The surface that this nanobody covered on methylated-DNA--protein-cysteine methyltransferase, a DNA repair protein from the Terrabacteria group, consisted mainly of a short acidic loop and the helix following it. The helix offered a leucine surrounded by charged and polar side chains.

Target sequence: MNKQFEAVYALVRQIPAGKVATYGQIARWLGWDHGARTVGWALRSAPAGVPWHRVVNGRGAISLFDDGEQRLRLESEGICFNALGRIDLKVYGFDGFVKV

Starting nanobody sequence: QVQLQESGGGLVQAGGSLRLSCAASGYTFRNLVMAWYRQAPGKEREFVAAINRSGTTYYADSVKGRFTISRDNAKNTVYLQMNSLKPEDTAVYYCAASRRGGGSSQLYWGQGTQVTVSS

The predicted pose of the binder on its target:
């Protein structure tokens, strides 16, 4: 069990349906310099039930897997993508992380 | 490259049922994530339902309990069973697909099939 990965999952579980957070936001909250890639690696290995689909990059774009499932799950939660395939982080961004 | 062809639309009375089909070609069907969207006149296209490669399903709240998405990998076809239809379900219904390597924000679209629910 990777303790860094478990820390990522604990934060990601806090993101509610209809909201997203960024890789960099999660890394910064954990105190990780340049840790956005590590957050991405953790989410590729996420156990069932971790809402990995709610994590996007700093431009509001999805890039974790390239099979389109992430977009479809986010749209099922009421998130809208613009014409460039990006999510407006001012509308859908989540900033309510708490200590676990 | 993925080609999608919807069928099964039509006119139906409120409370009735209709089954939409979407045949896919141009890619290995079992590797597609399949979805249905709809667009009513004067409104933005909205998500209806999706089914992933393993058969896990997702629904918009407005259709949960009334609509069922399913797939038949042997026939390269996705279905939308629509029960308890309401006039507000009237729309053009679009089949959509996402494939590996096509960009996670890119969807392939069918031409649409009209569903009209009369009161």
């Amino acid at each position: 069990m990777n303790k860094q990965f478990e820390a990522v999952y604990a934060l990601v579980r806090q993101i509610p349906a209809g909201k997203v957070a960024t890789y960099g936001q999660i890394a910064r909250w954990l105190g990780w310099d340049h840790g956005a890639r590590t957050v991405g690696w953790a989410l590729r290995s996420a156990p069932a039930g971790v809402p990995w689909h709610r994590v996007v990059n700093g431009r509001g774009a999805i890039s974790l897997f390239d099979d389109g499932e992430q977009r479809l799950r986010l749209e099922s939660e009421g998130i809208c993508f613009n014409a460039l395939g990006r999510i407006d982080l001012k509308v859908y961004g989540f900033d309510g992380f708490v200590k676990v | 490259q993925v080609q999608l062809q919807e069928s099964g639309g039509g006119l139906v009375q409120a409370g009735g049922s209709l089954r939409l089909s979407c045949a896919a070609s141009g890619y290995t069907f079992r590797n597609l994530v399949m979805a249905w969207y709809r667009q009513a006149p004067g409104k933005e296209r909205e998500f209806v339902a999706a089914i992933n490669r393993s058969g896990t399903t997702y629904y918009a709240d407005s259709v949960k309990g009334r609509f069922t998405i399913s797939r038949d990998n042997a026939k390269n076809t996705v279905y939308l069973q629509m029960n308890s239809l309401k006039p507000e379900d009237t729309a053009v219904y679009y089949c959509a697909a996402s494939r590996r390597g096509g960009g996670s924000s890119q969807l392939y679209w069918g031409q649409g099939t009209q569903v009209t629910v009369s009161s």

All structures and outcomes here were computed predictions, not measurements, and real binding may differ. Residues are numbered sequentially along each chain, not by an antibody scheme.

The target's loop comprised Asp66, Asp67 and Gly68, and its helix presented Glu69, Arg71, Leu72, Arg73, Glu75 and Ser76. The nanobody met them with its three binding loops, CDR1 to CDR3, and its framework residues Tyr37 and Phe47. Each variant was made from, and compared with, the best design so far, called the parent sequence.

The first variant changed Ser98 to Asn and Ser105 to Tyr, both in CDR3, and it underperformed in silico. Ser98 had hydrogen bonded to the target's backbone at Asp67 and Gly68, while the backbone of Ser105 had bonded to target Arg71. The variant could not be placed reliably on the target, so neither edit could be singled out.

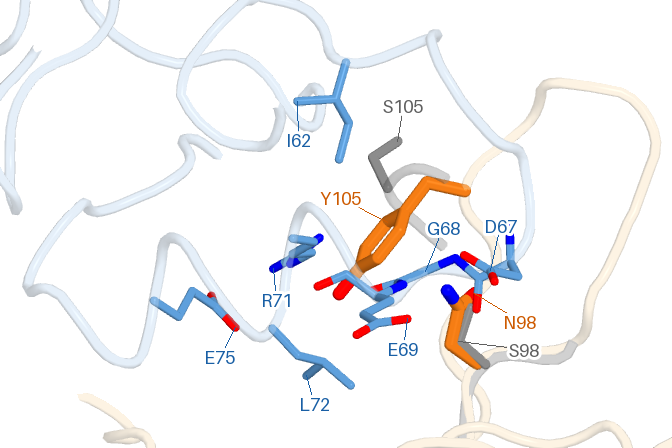
Ser98 to Asn and Ser105 to Tyr, overlaid on the parent's pose near target Asp67, Gly68 and Arg71, with old side chains gray, new ones orange and target residues blue. In every panel, a dashed line is a polar contact in that particular model; the description keeps to bonds found in a majority of the models.

Changing Asn52 to Thr in CDR2 and Leu107 to Glu in CDR3 was predicted to diminish binding. Asn52 had hydrogen bonded to target Glu69, and Leu107 had rested against target Arg71 and Leu72. No dependable structure emerged, but a new carboxylate may have been unwelcome beside a leucine on an already acidic surface.

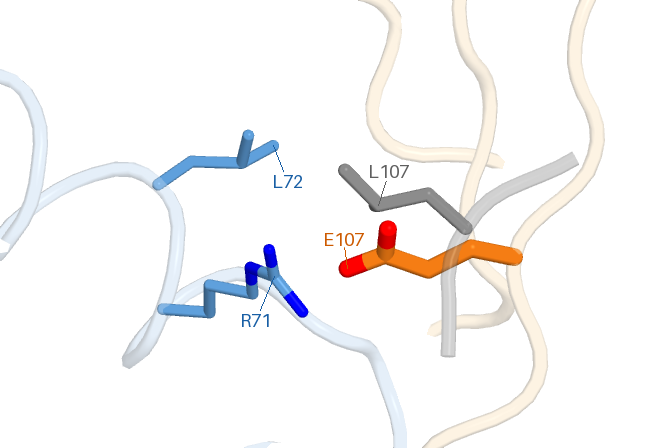
Leu107 to Glu, overlaid on the parent's pose beside target Arg71 and Leu72.

With Tyr58 to Phe in CDR2 and Arg100 to Phe in CDR3, the design was far inferior by the score. The first edit removed the hydroxyl that had bonded to target Glu69, and the second removed a positive charge at the fringe of target Asp66 and Asp67. Either loss could have mattered, but the variant's position was too uncertain to tell.

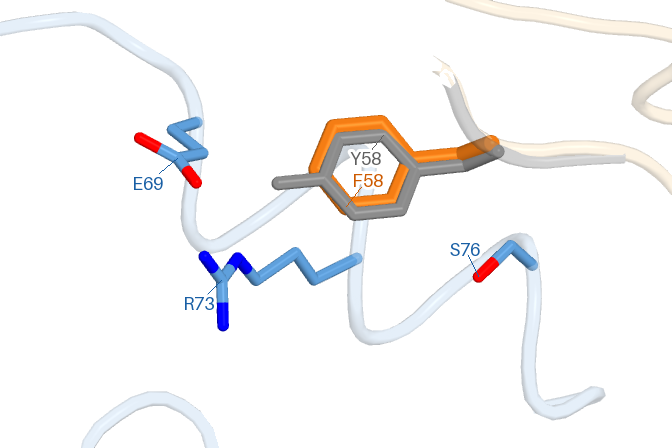
Tyr58 to Phe, with target Glu69, Arg73 and Ser76.

The CDR3 edits Arg99 to Asn and Ser104 to Ile were together expected to hurt. Arg99 had only grazed the target's two loop aspartates, whereas Ser104 had hydrogen bonded to the backbone of target Ile62. An isoleucine side chain cannot make that bond, although without a trustworthy model this explanation remained a guess.

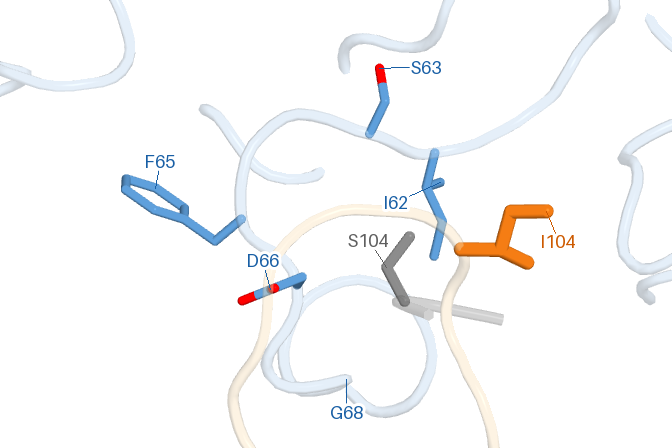
Ser104 to Ile, overlaid on the parent's pose near target Ile62, Phe65 and Asp66.

Ser98 to Tyr was predicted to boost binding, and this variant became the parent sequence. Where serine had bonded to the backbone of the target's loop, tyrosine lay against target Gly68 and Arg71 and hydrogen bonded to the latter. Its broad ring and polar tip probably suited the junction of loop and helix. The whole nanobody shifted as well: its Tyr58 gained packing against target Glu69, its Ala35 and Tyr37 left target Leu72, and its Ser104 lost the bond to target Ile62.

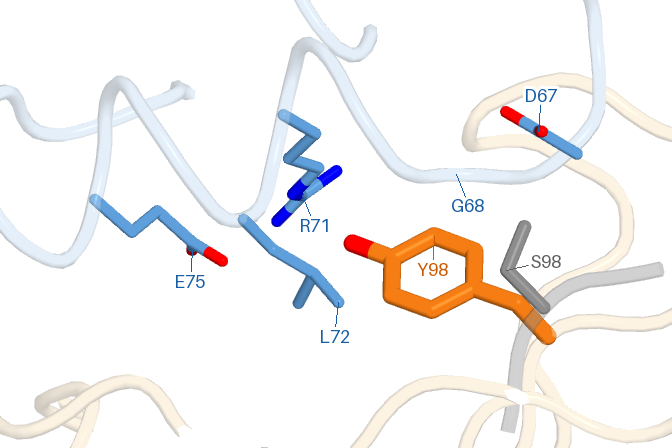
Ser98 to Tyr, with target Asp67, Gly68, Arg71 and Leu72.

In CDR2, Ala50 to Phe underperformed the new parent in silico. Alanine had touched only target Leu72, while the ring also reached Glu69 and Arg73. Nearby, the binder's Tyr58 gained a hydrogen bond to Arg73 but lost its packing against Glu69. The extra bulk may have crowded a well-fitted patch, a reminder that more contact need not mean a better design.

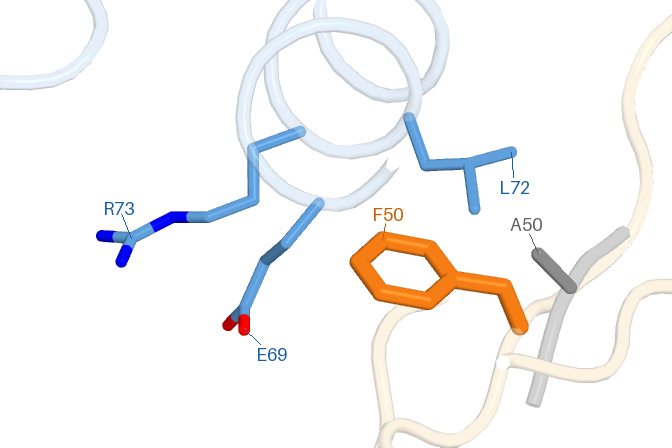
Ala50 to Phe, with target Glu69, Leu72 and Arg73.

Gly102 to Glu left predicted binding about the same and was not kept. Both residues merely brushed target Asp66, so this CDR3 position was probably too peripheral for the added charge to matter.

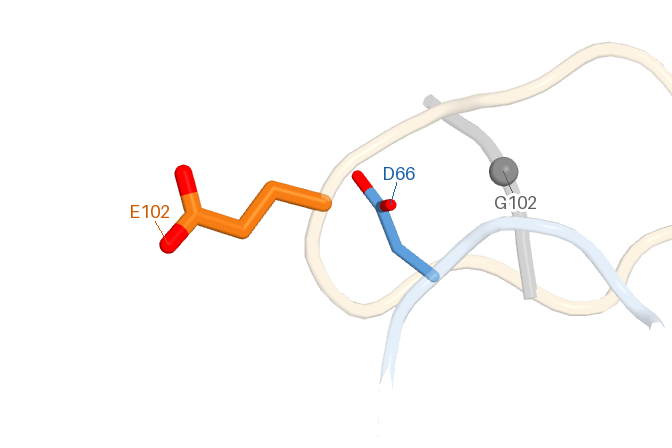
Gly102 to Glu near target Asp66, with the parent overlaid on the variant's pose.

Pairing Asn52 to Thr with Thr56 to Ile in CDR2 was inferior by the score. The hydrogen bond from position 52 to target Glu69 disappeared, and the threonine found no lasting contact in its place. Position 56 had no consistent contact before or after. The lost bond was the visible change, but an indirect effect of the isoleucine could not be excluded.

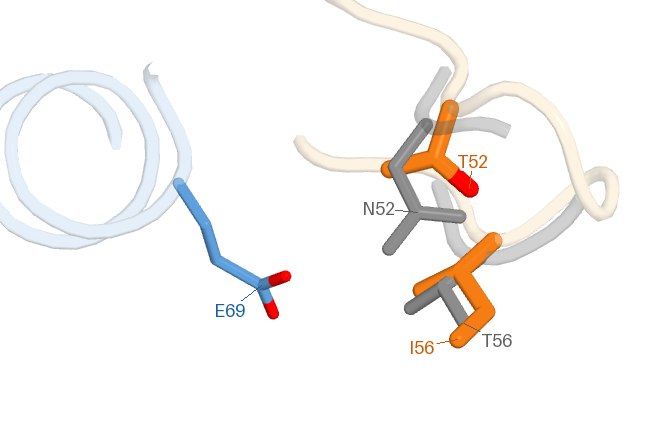
Asn52 to Thr and Thr56 to Ile, with target Glu69.

Tyr58 to Phe, this time with Ser104 to Arg, was expected to hurt. Tyrosine had bonded to target Glu69 and lain across Glu69, Arg73 and Ser76, whereas phenylalanine kept only the Arg73 contact. Position 104 traded packing against target Arg71 for a hydrogen bond from its backbone to target Asp66. Reduced coverage of the helix was a plausible cost, though the two edits were not separated.

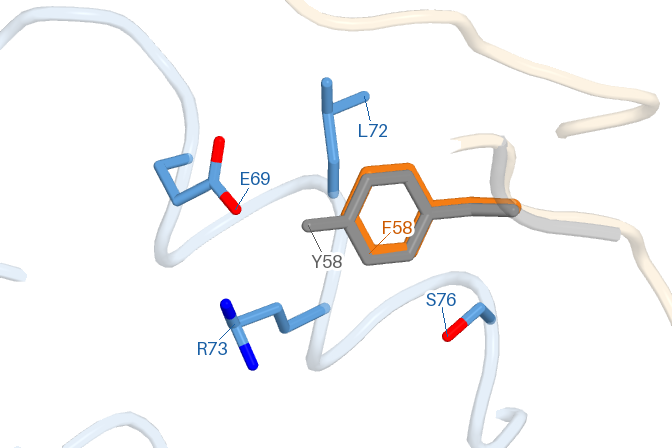
Tyr58 to Phe, with target Glu69, Leu72, Arg73 and Ser76.

A variant carrying Asn52 to Thr and Tyr58 to Leu performed about level with the parent sequence in silico and was set aside. Both hydrogen bonds to target Glu69 were lost, but Thr52 nestled against that residue, Leu58 met target Leu72 and Arg73, and the binder's Phe47 also reached Leu72. Nonpolar packing apparently could make up for the polar contacts in this combination.

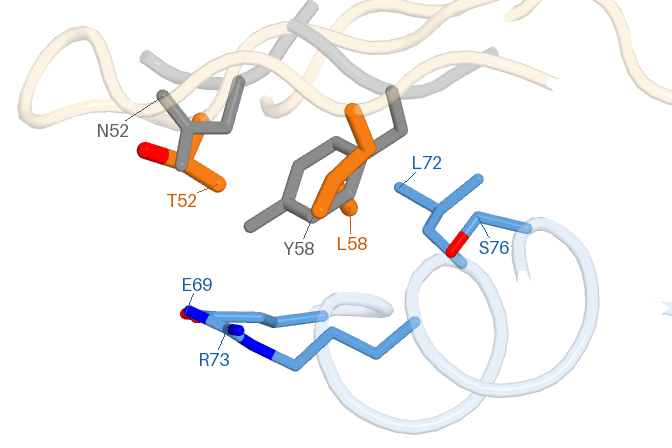
Asn52 to Thr and Tyr58 to Leu, with target Glu69, Leu72, Arg73 and Ser76.

On its own, Tyr58 to Gln was predicted to diminish binding sharply. No reliable arrangement of the complex was found. Glutamine can form hydrogen bonds, but it is flexible and polar, and it probably could not replace the broad surface that tyrosine had laid on the target's helix.

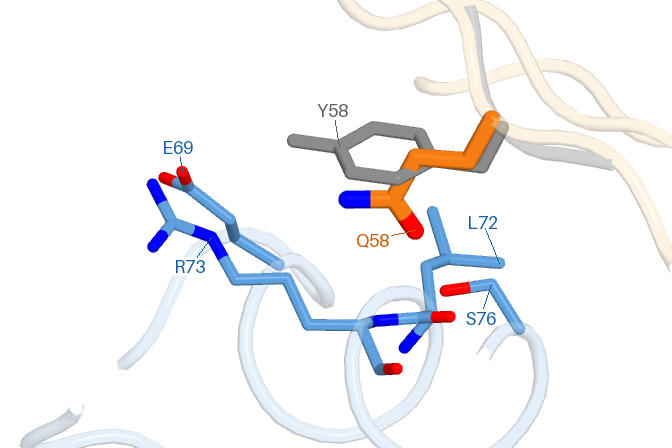
Tyr58 to Gln, with target Glu69, Leu72, Arg73 and Ser76.

Tyr58 to Asp was far inferior by the score, and its placement was also uncertain. Aspartate removed the ring and put a negative charge where tyrosine had bonded to the target's acidic Glu69. Together with the glutamine result, this suggested that position 58 needed a sizeable nonpolar surface.

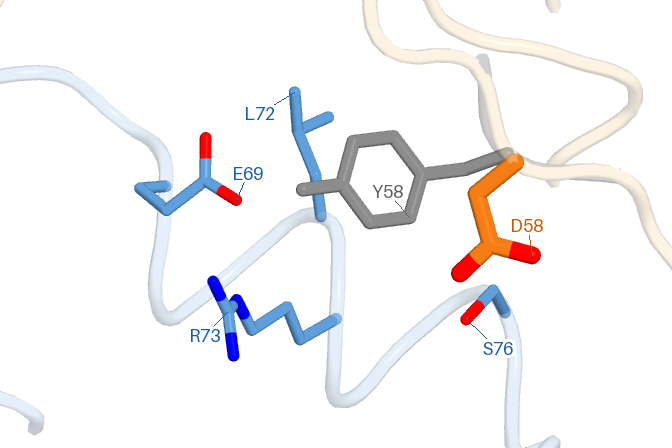
Tyr58 to Asp, overlaid on the parent's pose near target Glu69, Arg73 and Ser76.

Val33 to Asn in CDR1, combined with Ser105 to Ala in CDR3, outperformed the parent sequence in silico, and both edits were carried forward. Valine had leaned on target Leu72, while asparagine instead hydrogen bonded to the backbone of target Asp67. Ser105 had by then no stable contact, but Ala105 touched Asp67 and formed a backbone-to-backbone bond with target Asp66. The binder's Arg100 also gained a salt bridge to Asp67, so the pair seemed to improve the hold on the acidic loop.

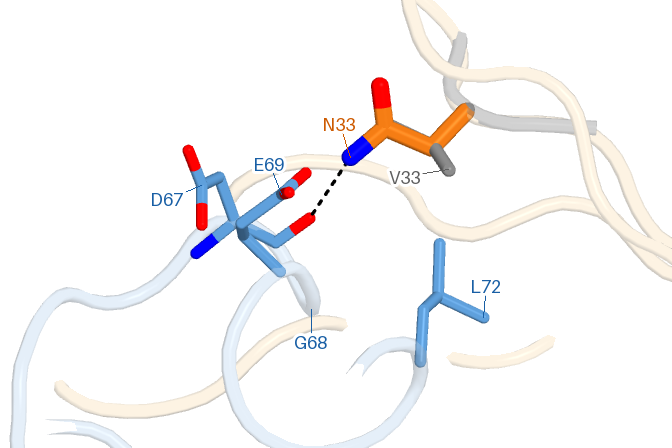
Val33 to Asn, with target Asp67, Gly68, Glu69 and Leu72.

Ser104 to Gly was expected to hurt. Either residue made only glancing contact with target Asp66, so the local contacts did not explain the result. Elsewhere, the binder's Asn33 gained contact with target Leu72 and its Arg100 lost the salt bridge to target Asp67. Glycine may have made CDR3 too flexible.

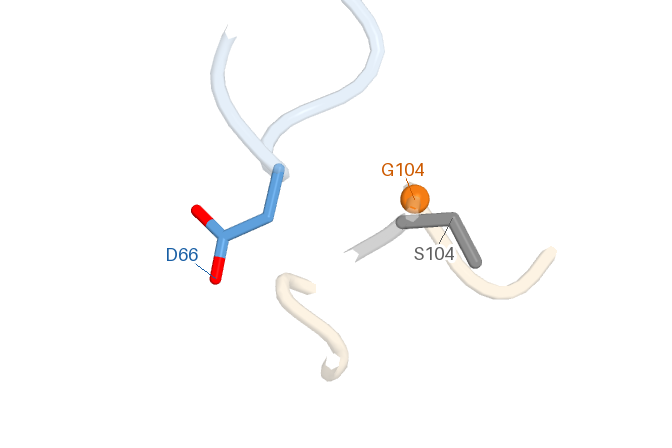
Ser104 to Gly, with target Asp66.

Asn52 to Thr with Arg53 to Lys was superior by the score and gave the next parent sequence. Thr52 packed against target Glu69 in place of a hydrogen bond, and Lys53 preserved arginine's salt bridge to target Asp67. The binder's Phe47 gained contact with target Leu72 and its Ala105 settled against target Asp66, although its Arg100 lost salt bridges to both aspartates. Neither edit was tested alone, so the credit belonged to the pair.

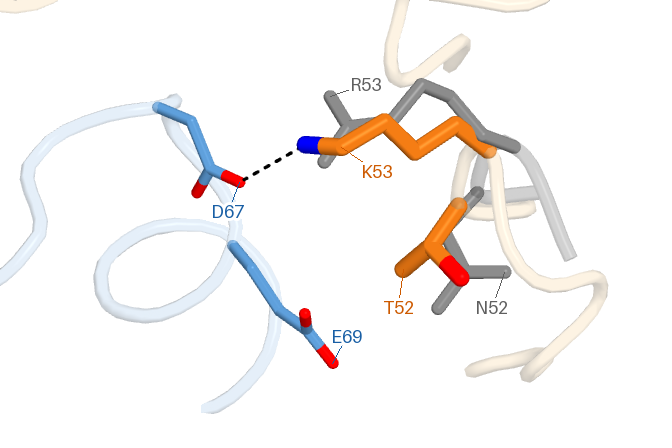
Asn52 to Thr and Arg53 to Lys, with target Asp67 and Glu69.

Changing Ala105 back to Ser was predicted to diminish binding. Alanine had sat against target Asp66 and Asp67, with its backbone bonded to Asp66, while serine held no persistent contact. This single edit showed that alanine contributed in its own right, perhaps because a methyl group tucked against the loop more readily than a water-seeking hydroxyl.

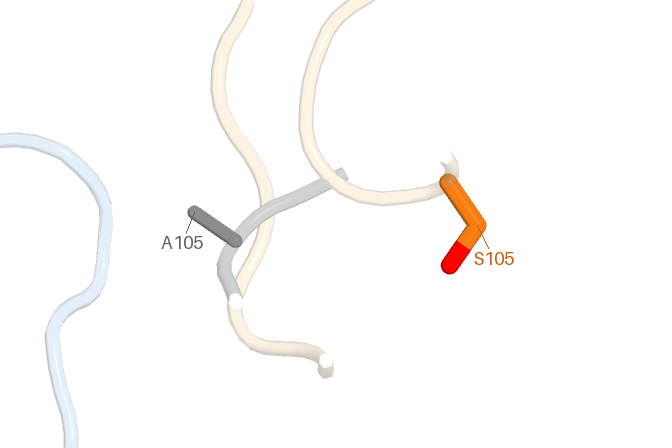
Ala105 to Ser, with the parent overlaid on the variant's pose.

Asn33 to Ile underperformed by a wide margin in silico. Asparagine had hydrogen bonded to both the backbone and the side chain of target Asp67, which isoleucine could only rest against. The binder's Thr52 also lost target Glu69 and its Ala105 lost target Asp66, while its Tyr98 gained a bond to target Glu75. The amide at position 33 thus appeared to anchor more than its immediate surroundings.

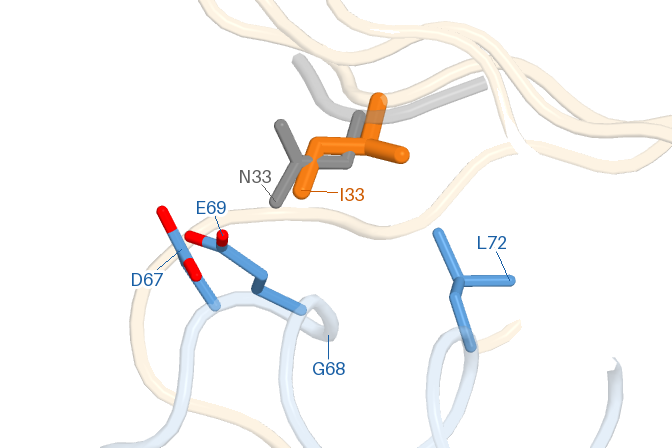
Asn33 to Ile, with target Asp67, Gly68, Glu69 and Leu72.

Thr52 to Tyr together with Tyr98 to Lys was expected to hurt greatly. Thr52 had fitted against target Glu69, and Tyr98 had spanned target Gly68, Arg71 and Leu72 while bonding to Arg71. The complex could not be modelled with confidence. A bulky ring at 52 may have clashed, or lysine may have been a poor substitute for tyrosine beside a positively charged arginine.

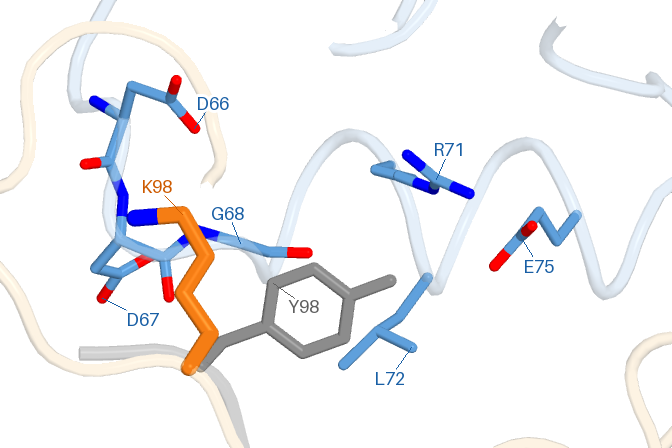
Tyr98 to Lys, overlaid on the parent's pose near target Gly68, Arg71 and Leu72.

The best design overall carried Val33 to Asn, Asn52 to Thr, Arg53 to Lys, Ser98 to Tyr and Ser105 to Ala. It was far superior to the starting nanobody by the score, and its interface was predicted with confidence.

Final sequence: QVQLQESGGGLVQAGGSLRLSCAASGYTFRNLNMAWYRQAPGKEREFVAAITKSGTTYYADSVKGRFTISRDNAKNTVYLQMNSLKPEDTAVYYCAAYRRGGGSAQLYWGQGTQVTVSS

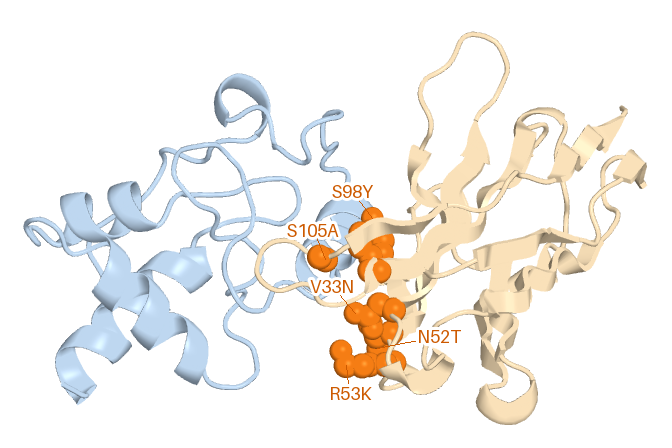
The whole final complex, with the target pale blue, the binder pale orange and the side chains that differ from the start shown as orange spheres.

At the target's acidic loop, the predictions favored a binder that surrounded Asp67 with a hydrogen-bonding amide at position 33, a positive charge at 53 and a small alanine at 105, whose backbone also reached target Asp66. Along the helix, they favored tyrosines that could both pack and hydrogen bond, at 98 against target Arg71 and at 58 against target Glu69. Threonine at 52 was favored in company with Lys53, and leucine at 58 was tolerated alongside that threonine. The binder's Phe47 and compact Ala50 covered target Leu72, while its Tyr37 bonded to target Glu75.

The clearest things to avoid were glutamine or aspartate at 58 and isoleucine in place of Asn33, followed by a bulky ring at 50, glycine at 104 and serine at 105. Overall, the predictions favored well-placed polar partners for the loop and broad, uncrowded packing along the helix.